Researcher: The target is a bacterial GRAM domain-containing protein: MKIDLAPNEKLLREGAANLQRGLETVGGRLVLTDSRLVFSSHAFNVRTGTTDIPLSAVQSVRPCWTRFLGLFPLMPNSLAVATESGDHRFVLSGRSAWADAIGSAVSRLRA

The starting design is a 73-residue minibinder: DDFDEEDMSEEEISRLFEKFARRSRGSSAFLGMLDMLENLIAESGDEESRRQYARSLRRLVRIYLAILRARNQ

Predicted starting complex, target first:
Amino acid sequence: MKIDLAPNEKLLREGAANLQRGLETVGGRLVLTDSRLVFSSHAFNVRTGTTDIPLSAVQSVRPCWTRFLGLFPLMPNSLAVATESGDHRFVLSGRSAWADAIGSAVSRLRA
Amino acid sequence: DDFDEEDMSEEEISRLFEKFARRSRGSSAFLGMLDMLENLIAESGDEESRRQYARSLRRLVRIYLAILRARNQ
């Protein structure tokens, strides 16, 4: 599964991730470029499972706990990426590296 | 900071789940989280990460079993 990059767009990081949506956890891939953060689900209904976040829309990136049913804390391996339309919560391996990569890309975009 | 650093008792788990699970059966959510954790364990490259994920898996199972017991009254 791949996303289409713009001619000048550089891929910075890619990896497996889960997006937490309501009460469900959806597996897929998270891709960071120099302009956006894109999640694409593995699910068969993938058209509705793609989440494209321009880095210019990112207000903050904050570590948080992964929760079952939105309630029961399980482990501290999620990132909440805040935007005006709400938080996008990703369960990640290597959360610190992802947070650093996203933060750096956001900073470079508007340095 | 509610539940970040402590294991919840079985009574606390049941109480919170009863409040929430009346809207959801939880089985689909449980299977999704189980699959996520199993994949994290299989893909982890270091022992500390695997132990963390294994603890989380045990916590998830304990929570779900408490939910099932609460519903089987």

How does it sit?

Modeller: All structures and outcomes here are computed, not measured. On binder helix 2, F30, M33, M36 and L37 cover target N18, T25, F68, L74, M75 and V91. On helix 3, Y53, S56, R59, L60, I63 and Y64 meet target F68, F72, L74 and M75.

Researcher: L40S in the binder: good idea or bad idea?

Modeller: Bad idea; predicted binding drops. L40 on helix 2 only grazes target M75, N77 and S93, yet with serine the binder has no reliable placement. Leucine may support the helices or shelter the interface edge.

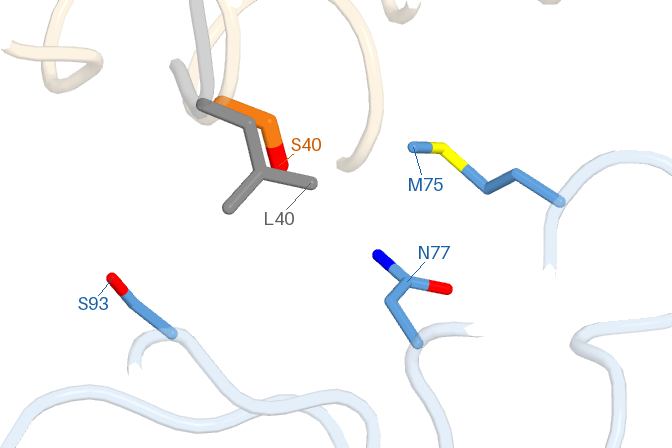
L40S near target M75, N77 and S93, with the old side chain gray, the new orange and target residues blue. Throughout, dashed lines are the polar contacts of just the one model drawn; the description keeps to bonds found in a majority of the models.

Researcher: Can I13M be regarded as beneficial?

Modeller: No, it is predicted to be inconsequential. Neither side chain at this helix 1 position makes lasting contact with the target.

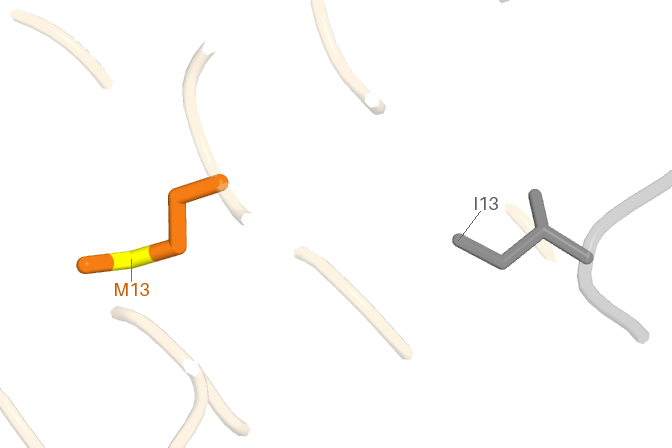
I13M, with the old binder overlaid on the new pose and no target residue nearby.

Researcher: Could G32S cost the binder some grip?

Modeller: No, the modelled grip tightens. Glycine on helix 2 has no stable partner, whereas serine rests against target E24 and hydrogen-bonds to the T25 backbone, plausibly anchoring the helix to that strand. Binder F20 also gains target L71. G32S is carried forward.

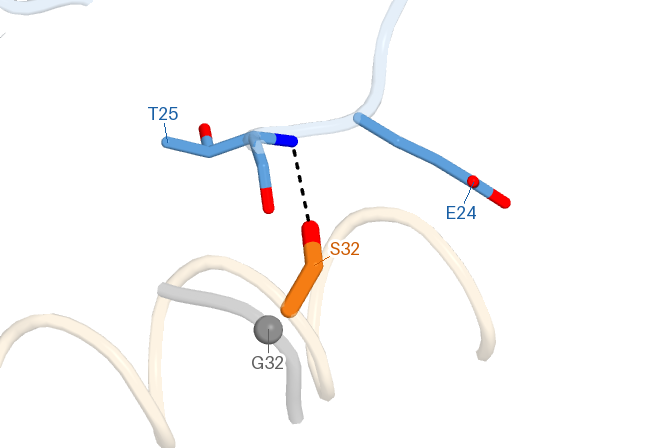
G32S beside target E24 and T25.

Researcher: Briefly: M36F and binding?

Modeller: Greatly impairs it, in the prediction. M36 on helix 2 nestles against target N18, T25 and V91; with phenylalanine, no convincing pose emerges. A rigid ring probably cannot fit where flexible methionine does.

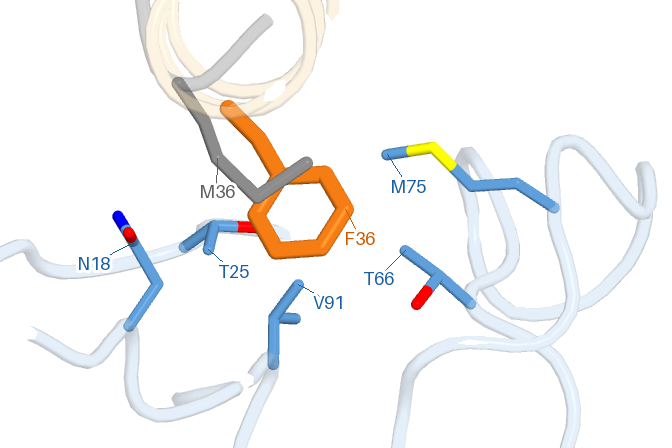
M36F overlaid on the earlier pose, with target N18, T25, T66, M75 and V91.

Researcher: A29L with M33L: good idea or bad?

Modeller: Bad; predicted binding drops sharply. On helix 2, A29 touches target L23 and M33 touches target L74, but the double leucine design cannot be placed confidently. Crowding is plausible, though either substitution could be responsible.

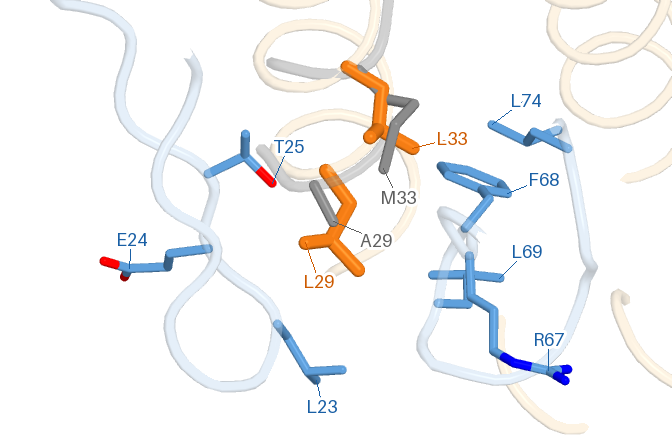
A29L and M33L among target L23, E24, T25, R67, F68, L69 and L74.

Researcher: Is S56A beneficial for engaging the target?

Modeller: Yes, it is predicted to be. Serine on helix 3 hydrogen-bonds to the target's L74 backbone and touches M75. Alanine gives up that bond but packs against both residues, suggesting that this greasy spot prefers a small nonpolar group. S56A joins G32S in the best design so far.

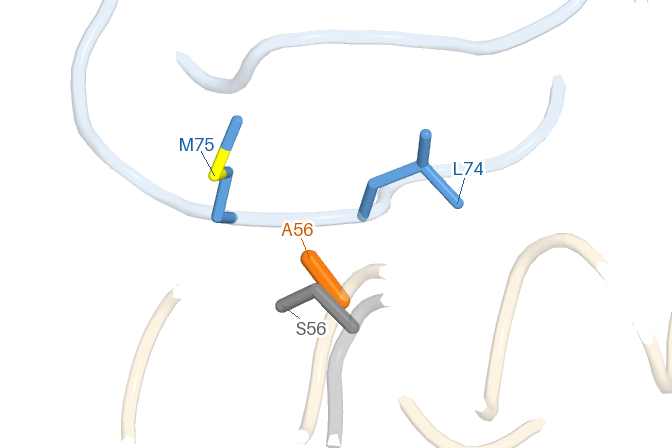
S56A beside target L74 and M75.

Researcher: Could Y53R cost some grip?

Modeller: Yes, the computed grip loosens. Arginine on helix 3 still meets target M75, as tyrosine does, but binder A29 loses target L23 and binder L37 loses M75. The aromatic ring may help keep both helices seated.

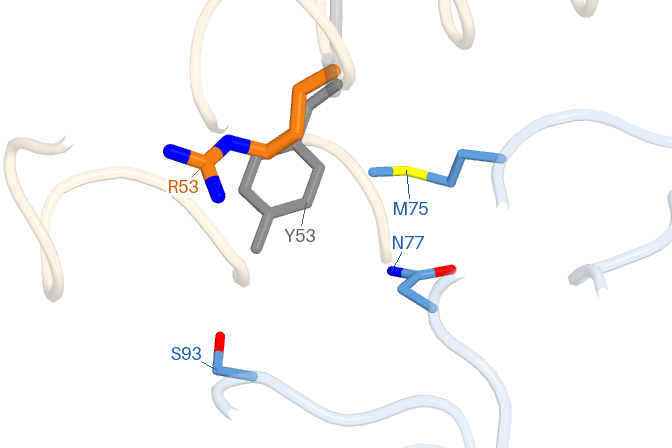
Y53R near target M75, N77 and S93.

Researcher: Briefly: S32N and binding?

Modeller: No appreciable effect is predicted. Asparagine preserves the hydrogen bond to the target's T25 backbone, although binder S28 and A29 lose target E24 and L23, respectively. Either small polar side chain seems to serve; serine stays.

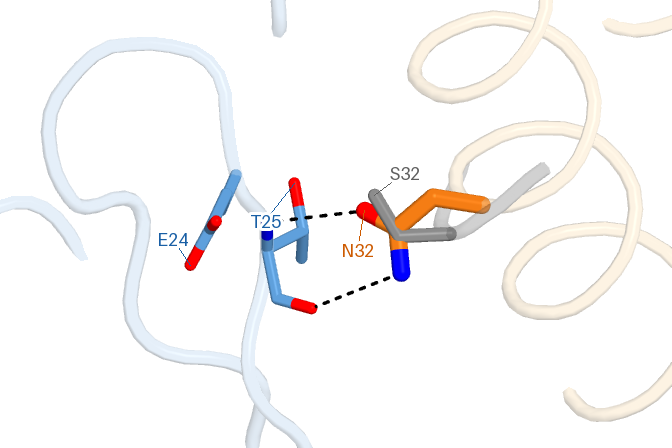
S32N beside target E24 and T25.

Researcher: E6V with R23K: good idea or bad?

Modeller: Neither, really; predicted binding holds steady. Both binder positions lie in loops and start without stable target contacts. Valine reaches target P73 to no evident benefit, while lysine stays unengaged.

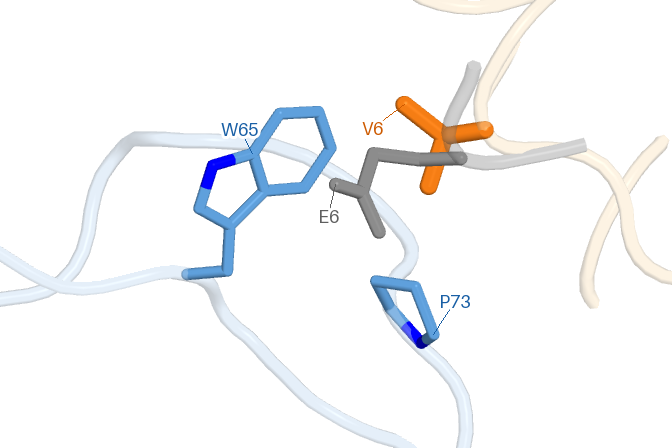
E6V near target W65 and P73.

Researcher: Can F30R be considered beneficial?

Modeller: No, it is predicted to be highly detrimental. F30 on helix 2 lies against target F68, whereas arginine finds no steady partner. Binder S28, S32 and M36 also lose contacts with target E24, T25 and V91, respectively, though binder F20 gains target L69. A charge at this hydrophobic patch seems to unsettle the whole helix.

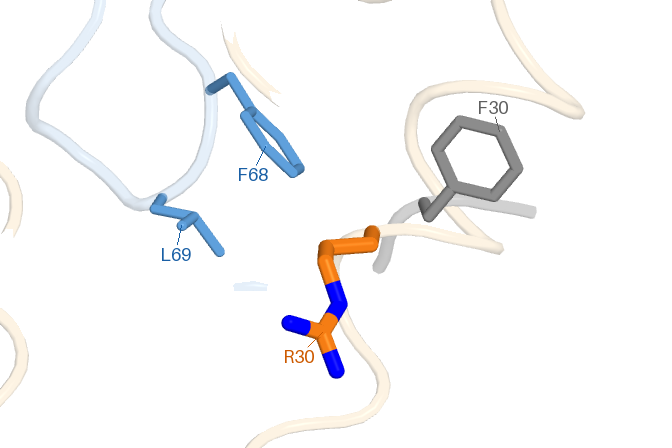
F30R beside target F68 and L69.

Researcher: Could S28K with S32N weaken the grip?

Modeller: No, the modelled grip stays about as before. On helix 2, S28 hydrogen-bonds to target E24, which lysine merely brushes. Asparagine keeps the backbone bond to target T25 and adds packing there, while binder A29 loses target L23. Gains and losses may cancel.

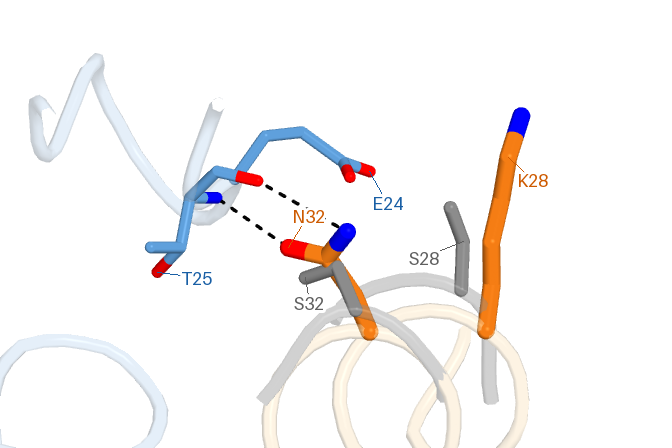
S28K and S32N beside target E24 and T25.

Researcher: Briefly: A56I and binding?

Modeller: Impairs it, as modelled. Isoleucine touches target L74 and M75 just as alanine does, but binder M33 and R59 lose their packing against L74, while S32 and M33 gain contacts around target E24 and T25. The branched bulk probably shifts the binder.

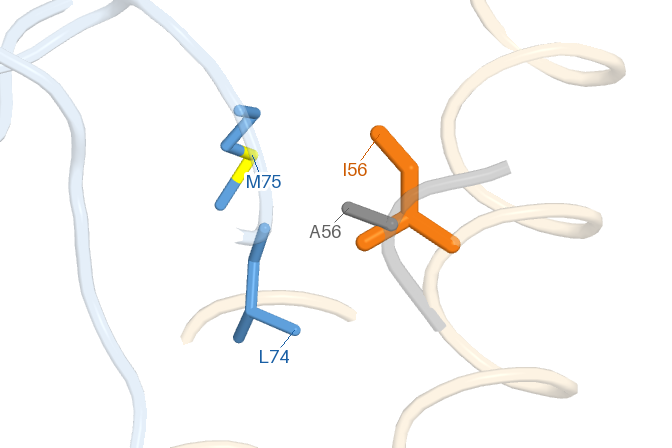
A56I beside target L74 and M75.

Researcher: M36D: good idea or bad?

Modeller: Bad; expected binding falls steeply. Aspartate keeps target N18 and hydrogen-bonds to T25, but lacks methionine's contact with V91. Binder A29 and L37 also lose target L23 and M75. The new bond probably cannot repay the cost of burying a charge.

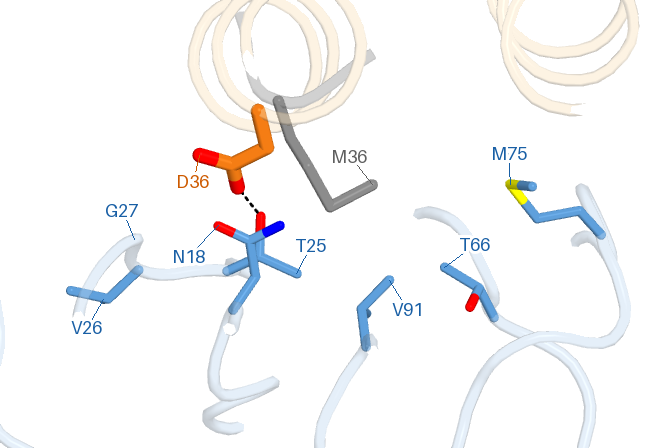
M36D with target residues including N18, T25 and V91.

Researcher: Are R23W and S24I beneficial together?

Modeller: No, the pair is predicted to be detrimental. Neither original residue holds the target steadily. Tryptophan in the loop reaches target L23, and isoleucine on helix 2 reaches target L69. These added contacts do not explain the decline.

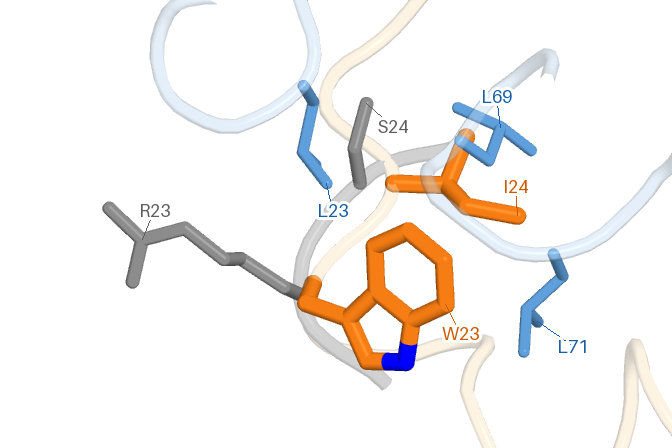
R23W and S24I near target L23, L69 and L71.

Researcher: Could G26V with S28R cost some grip?

Modeller: No, the predicted grip tightens. On helix 2, valine only skims target F68 and L69, as glycine does. Arginine replaces serine's hydrogen bond to target E24 with packing and a salt bridge. Binder A29 gains target F68, and S32 engages target E24 and T25 more fully, while binder M33 and Y64 lose target L74 and F68. Charge pairing is a plausible cause, but neither substitution is tested alone. Both enter the best design so far.

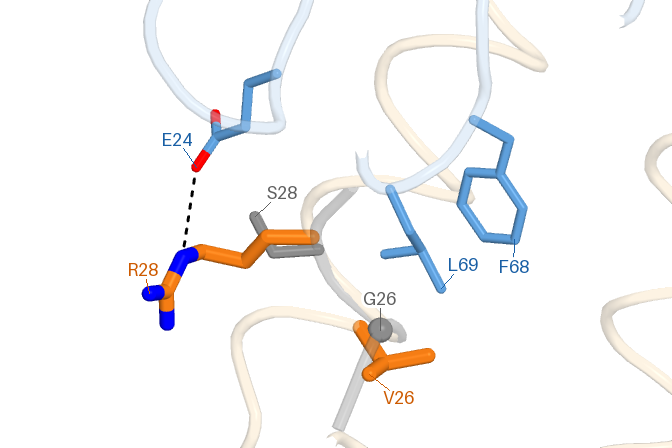
G26V and S28R near target E24, F68 and L69.

Researcher: Briefly: D1Q plus V26I, and binding?

Modeller: Essentially no computed effect. The binder's first residue stays unengaged either way. Isoleucine turns valine's glancing touch into packing against target L69, without apparent reward.

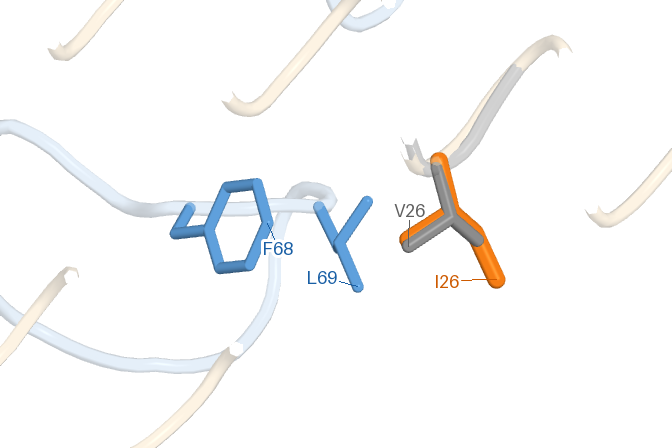
V26I beside target F68 and L69.

Researcher: L37F with Q52M: good idea or bad?

Modeller: Neither; predicted binding holds steady. Position 37 on helix 2 keeps target M75, while methionine on helix 3 extends glutamine's M75 contact to target P76 and N77. Binder M36 trades target T25 for T66, and M33 loses target R67. This region seems tolerant.

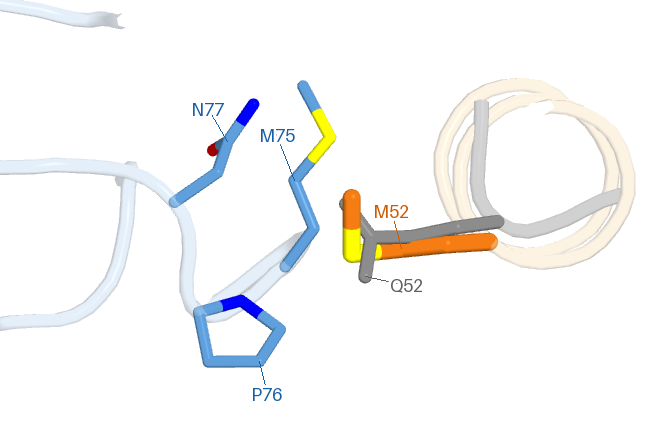
Q52M beside target M75, P76 and N77.

Researcher: Can V26M with L40F be regarded as beneficial?

Modeller: No, the prediction is unfavorable. Both helix 2 positions go from light contact to packing, methionine against target L69 and phenylalanine against target M75 and S93. However, binder A29 loses target F68, and L37 loses M75. Extra bulk may displace existing contacts, though the substitutions' effects cannot be separated.

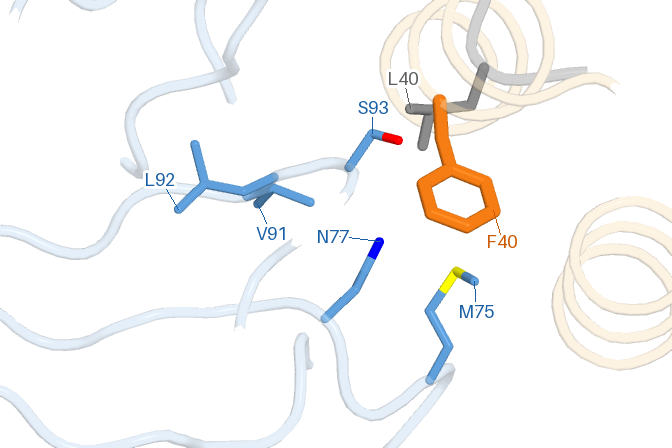
L40F among target M75, N77, V91, L92 and S93.

Researcher: Which design comes out best?

Modeller: The one carrying G26V, S28R, G32S and S56A: DDFDEEDMSEEEISRLFEKFARRSRVSRAFLSMLDMLENLIAESGDEESRRQYARALRRLVRIYLAILRARNQ

It is predicted to bind far better than the start, with a confidently modelled interface.

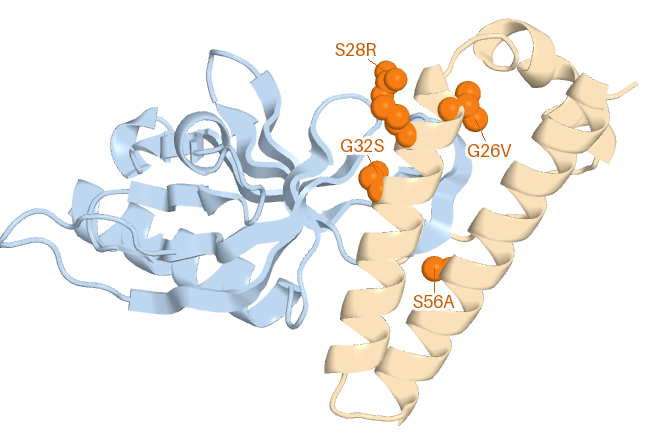
The final complex, with the target pale blue, the binder pale orange and substituted side chains as orange spheres.

Researcher: What does this target want from a binder?

Modeller: The predictions favor hydrophobic cover over target F68, F72, L74 and M75, supplied by binder F30, M33, L37, Y53, A56, L60 and I63. They favor aromatics at 30 and 53, flexible methionine at 36, leucine at 40 and a small nonpolar residue at 56. Alongside, they favor a small hydrogen-bonding side chain at 32 for the target's T25 backbone, and arginine at 28 facing target E24, tested only alongside a hydrophobic residue at 26.

They argue against arginine at 30 or 53, a ring or negative charge at 36, serine at 40, branched bulk at 56 and paired leucines at 29 and 33. Extra hydrophobic contacts around the rim do not by themselves promise better predicted binding.